An α-helix that carries both charge and grease is an awkward thing to bind. A partner has to cover its hydrocarbon side chains while compensating every charge that it takes out of water. The site considered here, on a MarR family transcriptional regulator from Alphaproteobacteria, posed that problem: leucine and valine lay among arginines and glutamates, beside a polar loop. The binder was a nanobody, numbered sequentially along its chain rather than by an antibody scheme. All structures and binding effects described here came from calculation, not experiment.

Target: MMNTVTSLMAESPEHLSPIGAGVLVAAHFGVSSDSRSFASKLGVAHALVLRECVTLAEEHQLISLENREERSQRLFYSLTAQGHDLLAKVH

Starting nanobody: QVQLQESGGGLVQAGGSLRLSCAASGITSDDYAVAWYRQTPGKQRERIAIIFLSGKIKYVDSVKGRFTISRDDAKNTMYLQMNSLIPEDTAVYYCNLLEIDGGTLGEFWGRGTQVTVSS

Modelled complex:
């Protein structure tokens, strides 16, 4: 997982943060596909993970947010076609 | 509870201008992204302009150079200045806000305002 995160940051045409790259890799390997599970496993604040998920979805179009209700305390997400393509380049 | 209200839509001749406003109430944090979408009948909503959480701004190609998104944080209001309008800009325009408030993400929509551009 860490080798893939490092490769993703190096190979991405976008400026991916370590947390953002981690979200993509964790989703790819089936380790985590929701914001609260990822935050718990990585020991980072949930608000930071939420911000990274929004950036990955809205700015980079690498994930799709599956539950965009008026308020959500846990985001579920999946890789987009672009996200899958990016990970295919480094894996 | 966040509520969004659009205004400033209407009928305008091609080549004209309109300024849309979106007043937001109930915002509980400064940590939000704002966007304008538009929708024509039978088509999916299209995001045409966004101010990301970072403050970076992006437009779709069809409106670049003609439309300008901005926000006034003191008034919790966002704007879309639309210049050089063409009939293809005819649509219902919606404002959209994504707010991060502690451990929650909230997505909110306005009810929309009609813009009609006549030839």
């Amino acid at each position: 997982m860490m080798n893939t995160v490092t490769s993703l940051m190096a190979e991405s045409p976008e400026h991916l943060s370590p947390i953002g790259a981690g979200v993509l890799v964790a989703a790819h390997f089936g380790v985590s596909s929701d914001s609260r599970s990822f935050a718990s496993k990585l020991g980072v604040a949930h608000a930071l993970v939420l911000r990274e998920c929004v950036t990955l979805a809205e700015e980079h179009q690498l994930i799709s947010l599956e539950n965009r209700e008026e308020r959500s305390q846990r985001l579920f997400y999946s890789l987009t076609a672009q996200g899958h393509d990016l990970l295919a380049k480094v894996h | 509870q966040v509520q969004l209200q659009e205004s400033g839509g209407g009928l305008v001749q091609a080549g004209g201008s309109l300024r849309l406003s979106c007043a937001a109430s109930g915002i509980t944090s400064d940590d939000y992204a704002v966007a304008w979408y538009r929708q024509t009948p039978g088509k999916q909503r299209e995001r045409i302009a966004i101010i990301f959480l970072s403050g970076k701004i992006k437009y779709v190609d069809s409106v670049k150079g003609r439309f300008t998104i901005s926000r006034d944080d003191a008034k919790n209001t966002m704007y879309l200045q639309m210049n050089s309008l063409i009939p293809e800009d005819t649509a219902v325009y919606y404002c959209n806000l994504l707010e991060i408030d502690g451990g929650t993400l909230g997505e909110f929509w306005g009810r929309g305002t009609q813009v009609t551009v006549s030839s």

In the starting model, the nanobody's CDR1 reached target R51, and CDR2 lay along the helix from R51 to E59. CDR3 covered target L50 and V54 and ran beside the loop around S72. Each variant was made from, and compared with, the best design so far, called the reference.

With I100Y in place, the binder was predicted to bind far worse. In CDR3, I100 had packed against target L50 and R51, whereas the tyrosine variant could not be placed on the target with confidence. A long aromatic side chain with a polar tip may have been a poor fit where compact hydrocarbon had sat.

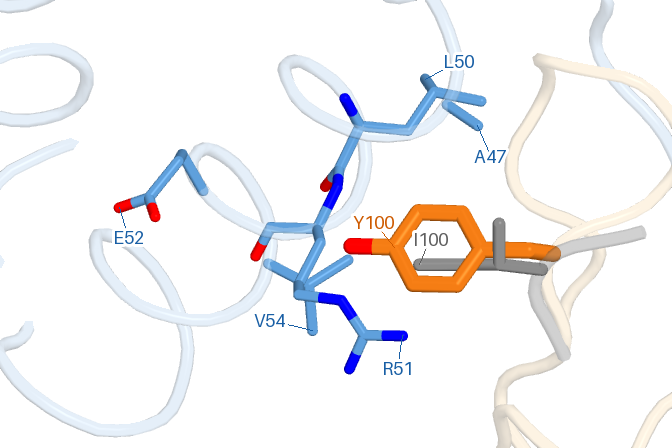
I100Y laid onto the earlier pose near target A47, L50, R51 and V54, with the old side chain gray, the new one orange and target residues blue. Each close-up shows one of several predicted models, with close polar atoms joined by dashes; the text follows the consensus of the predictions, so the two can differ.

When G103D was made in CDR3, binding was expected to improve. Glycine had offered only a backbone hydrogen bond to target H46. Aspartate packed against H46 and R36, hydrogen-bonded to the histidine and formed a salt bridge with the arginine. Although some contacts with the target loop were lost, adding a carboxylate beside these partners plausibly outweighed them. This variant became the reference.

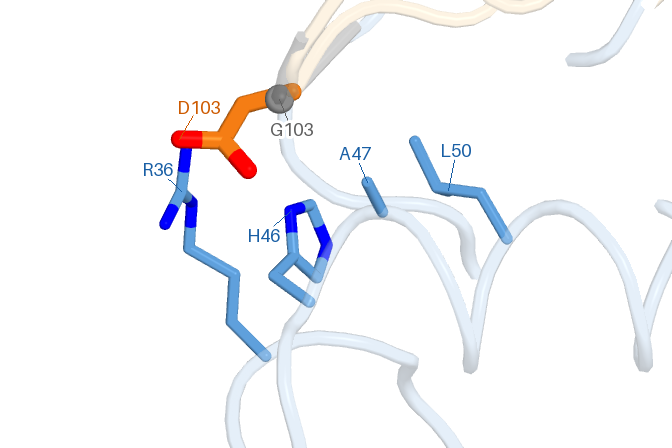
G103D with target R36, H46, A47 and L50.

The T104E variant lost much of its predicted affinity. Its CDR3 threonine had rested against target R71, so glutamate might have seemed a natural partner, yet no reliable complex emerged. The contacts did not explain why.

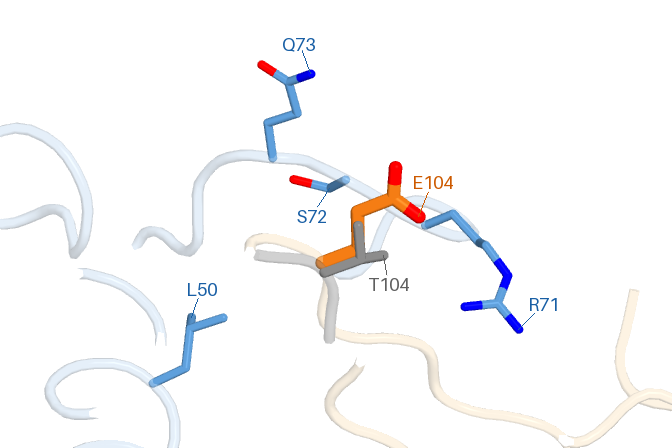
T104E with target R71, S72 and Q73.

In simulations, T104R was predicted to bind far less favorably than the reference. It too lacked a trustworthy pose. Repulsion between the new arginine and target R71 was a possible cause, but a tentative one, since the opposite charge had fared just as badly.

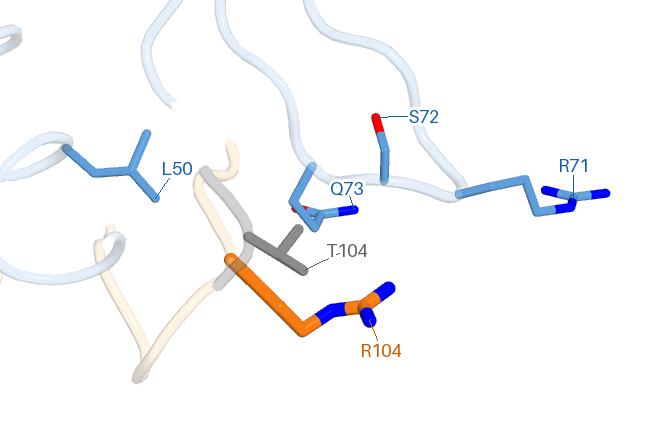
T104R with target R71, S72 and Q73.

Carrying G102Y, the nanobody was predicted to bind worse. This CDR3 glycine had only grazed target A47 and L50, and tyrosine merely brushed A47. Binder T104 gained packing on target Q73, but binder D103 lost its hydrogen bond to H46. The ring apparently earned little while unsettling its neighbor.

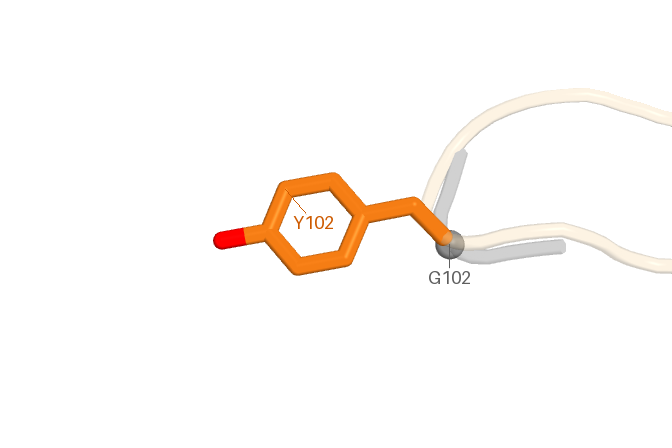
G102Y, with no target residue close enough to be drawn.

With I100P, binding was likely to be much poorer. Isoleucine's packing on target L50 and R51 gave way to an uncertain pose. Proline is shorter and constrains the backbone, so, taken with the tyrosine result, this suggested that the position needed a particular shape as well as nonpolar character.

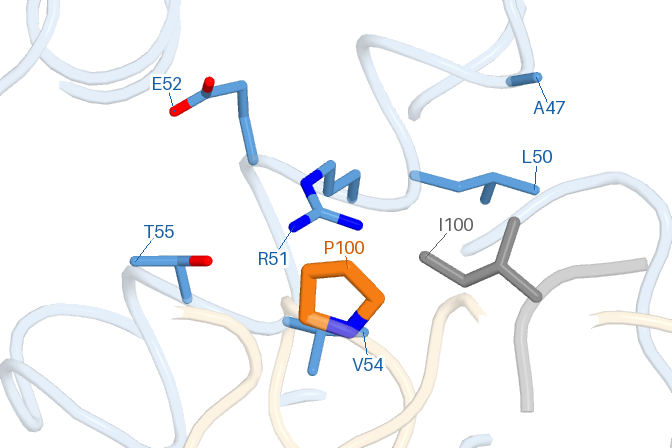
I100P laid onto the earlier pose near target A47, L50, R51 and V54.

The L53W variant suffered a large drop in computed affinity. In CDR2, tryptophan packed on target R51 and V54 just as leucine had. Binder L98 lost its contact with target E58, while other nanobody residues gained contacts with E58 and E59. The bulky ring may have shifted the fit, but these changes did not account for so large a penalty.

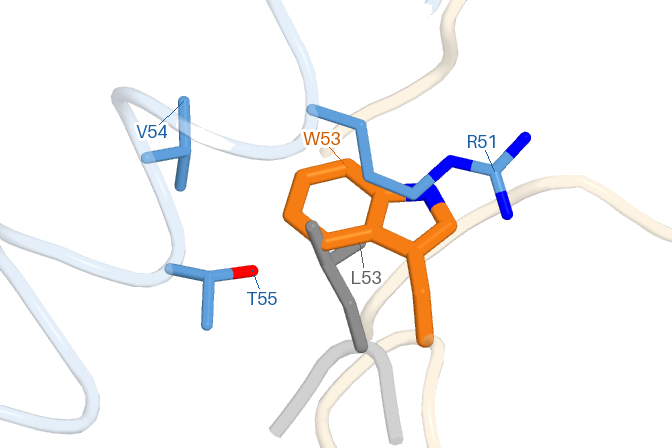
L53W with target R51, V54 and T55.

Modelled in the complex, F108Y bound about as favorably as the reference. The CDR3 phenylalanine had packed on target R71, and tyrosine hydrogen-bonded to it instead. Arginine can accept either kind of partner, and the exchange seemed an even one. The reference kept phenylalanine.

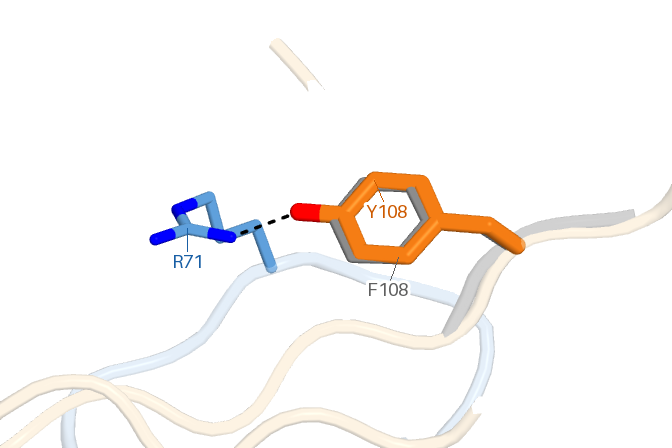
F108Y with target R71.

Once D31G was introduced, predicted binding was far weaker. D31 in CDR1 had formed a salt bridge with target R51, and without its side chain the binding arrangement became uncertain. That charge pair probably helped to locate the nanobody on the helix, although glycine could also have loosened CDR1.

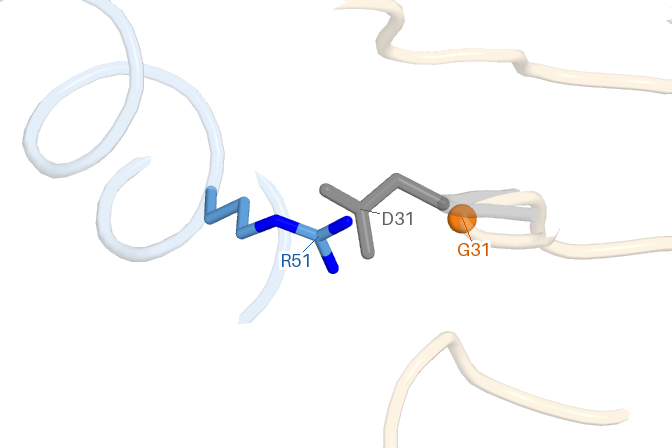
D31G with target R51.

If K58R/L98R was applied, the expectation was better binding. In CDR2, binder K58 had made no lasting contact, whereas R58 hydrogen-bonded to the backbone of target E59. In CDR3, L98 had packed on target E58, and R98 kept that packing while adding a salt bridge. Arginine suits such a spot because its hydrocarbon stem ends in a positive charge. Meanwhile, salt bridges from binder R47 to target E58 and from binder E107 to target R68 disappeared. Neither replacement was tested alone, so the credit belonged to the pair, and both entered the reference.

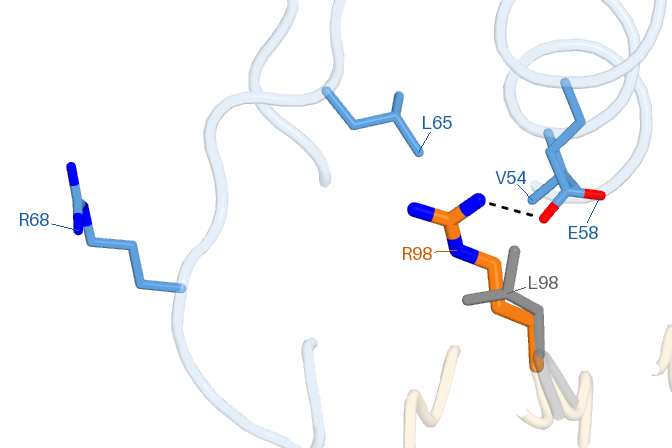
L98R with target V54, E58, L65 and R68.

The A33R variant gained predicted affinity. Alanine in CDR1 had scarcely reached target E58, but arginine was long enough to form a salt bridge with it. Binder I50 lost its packing on that glutamate, and binder L105 regained packing on target L50. A carboxylate can engage more than one donor, which may explain why E58 had use for R33 alongside binder R98. A33R was carried forward.

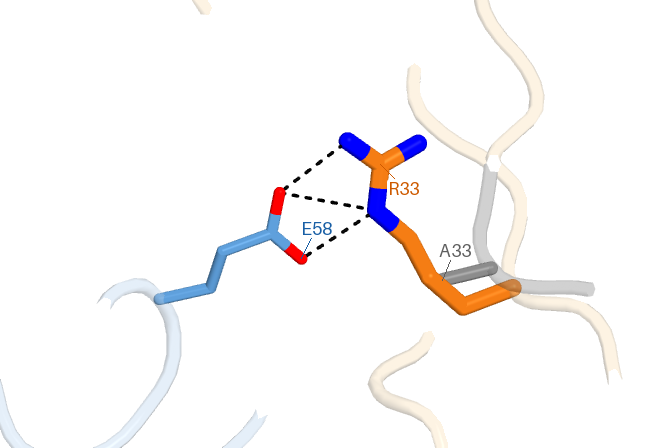
A33R with target E58.

Simulated with the target, F52G/K56R was predicted to bind less favorably than the reference. In CDR2, F52 had lain across target E58 and E59, while glycine made only glancing contact with E59. R56 preserved lysine's salt bridge to E59 and added packing, and the backbones of binder L53 and S54 gained hydrogen bonds to the same glutamate. The missing ring was a reasonable suspect, but this variant alone could not separate the replacements.

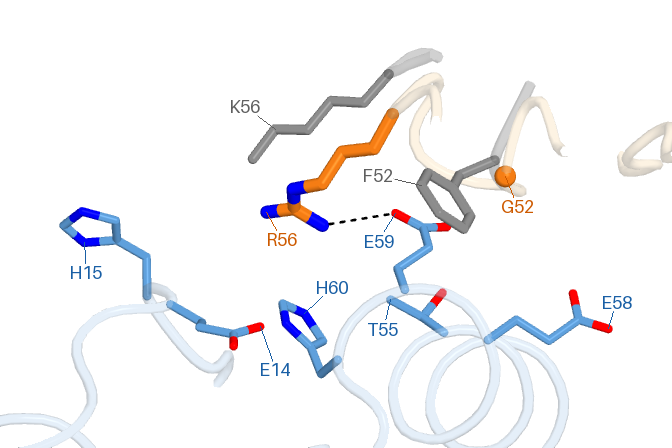
F52G/K56R with target T55, E58, E59 and H60.

With L105K, the binder was modelled as binding much worse. This CDR3 leucine had nestled against target L50, V54 and L75, while its backbone hydrogen-bonded to that of S72. The lysine variant found no dependable pose, plausibly because a charge would have had to shed water to enter that greasy patch.

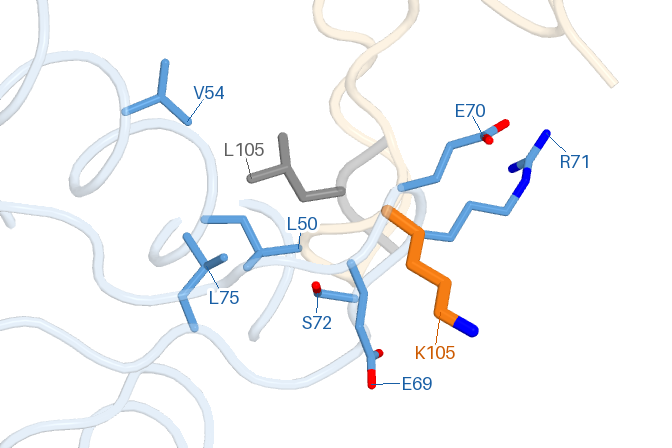
L105K laid onto the earlier pose near target L50, V54, S72 and L75.

When F52G was made by itself, binding was expected to be poorer. The ring's packing on target E58 and E59 vanished again, and the new backbone hydrogen bonds to E59 reappeared without making up the deficit. CDR3 also lost packing on target R36, L50 and R71. Phenylalanine thus seemed to cover the glutamates' hydrocarbon stems, and perhaps to steady the wider interface.

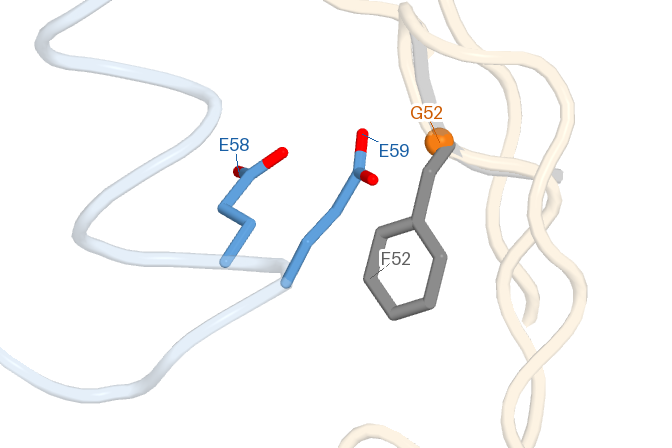
F52G with target E58 and E59.

The lone K56R variant roughly kept its computed affinity. Both lysine and arginine formed the salt bridge with target E59, although binder L105 lost its packing on target L50. Either positive side chain apparently served, which pointed to F52G as the cost in the double variant. Lysine stayed.

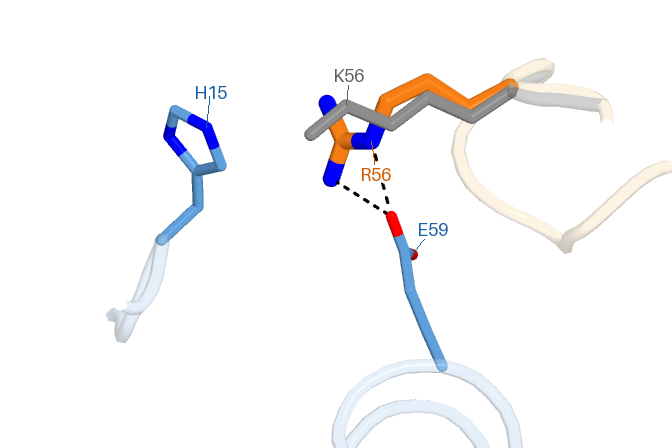
K56R with target H15 and E59.

In simulations on the current reference, T104E was predicted to bind about as favorably as its parent. Glutamate retained threonine's packing on target R71 and added a salt bridge there and packing on Q73, while binder L105 lost contact with target L50. The same replacement had been heavily penalized before K58R/L98R and A33R were present. Perhaps the better-anchored nanobody could now accommodate it, a reminder that a replacement's effect depends on its background. Threonine was retained.

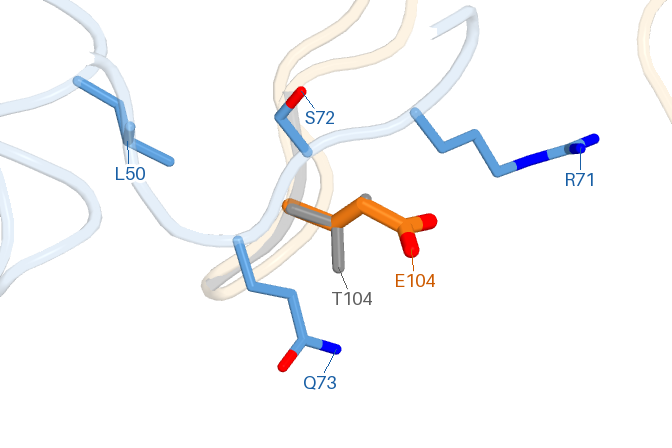
T104E with target R71, S72 and Q73.

The best design overall was therefore A33R/K58R/L98R/G103D. It was predicted to bind far better than the starting nanobody, with a confidently modelled interface.

Final nanobody: QVQLQESGGGLVQAGGSLRLSCAASGITSDDYRVAWYRQTPGKQRERIAIIFLSGKIRYVDSVKGRFTISRDDAKNTMYLQMNSLIPEDTAVYYCNLREIDGDTLGEFWGRGTQVTVSS

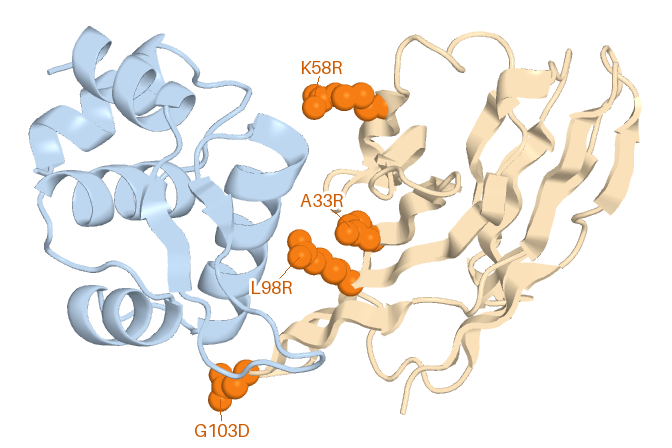
The whole final complex, with the target pale blue, the binder pale orange and the side chains that differ from the start shown as orange spheres.

The predictions favored a binder that matched this helix patch by patch. At the acidic end, they favored arginine at binder position 33 against target E58, the arginine pair at 58 and 98, and lysine or arginine at 56 against target E59, with binder F52 lying over both glutamates. Toward the basic end, they favored aspartate at binder 31 for target R51 and at 103 beside target R36 and H46. Between these, binder L53, I100 and L105 supplied branched aliphatic cover for target L50, V54, L75 and the stem of R51. Beside target R71, binder 108 accepted phenylalanine or tyrosine, and threonine was the dependable choice at 104.

The predictions disfavored bulky rings at binder 53, 100 and 102, proline at 100, positive charge at 104 or 105, and trimming D31 or F52 to glycine. Overall, they favored keeping the nonpolar center closely fitted and adding complementary charges around it, where the target's side chains were within reach.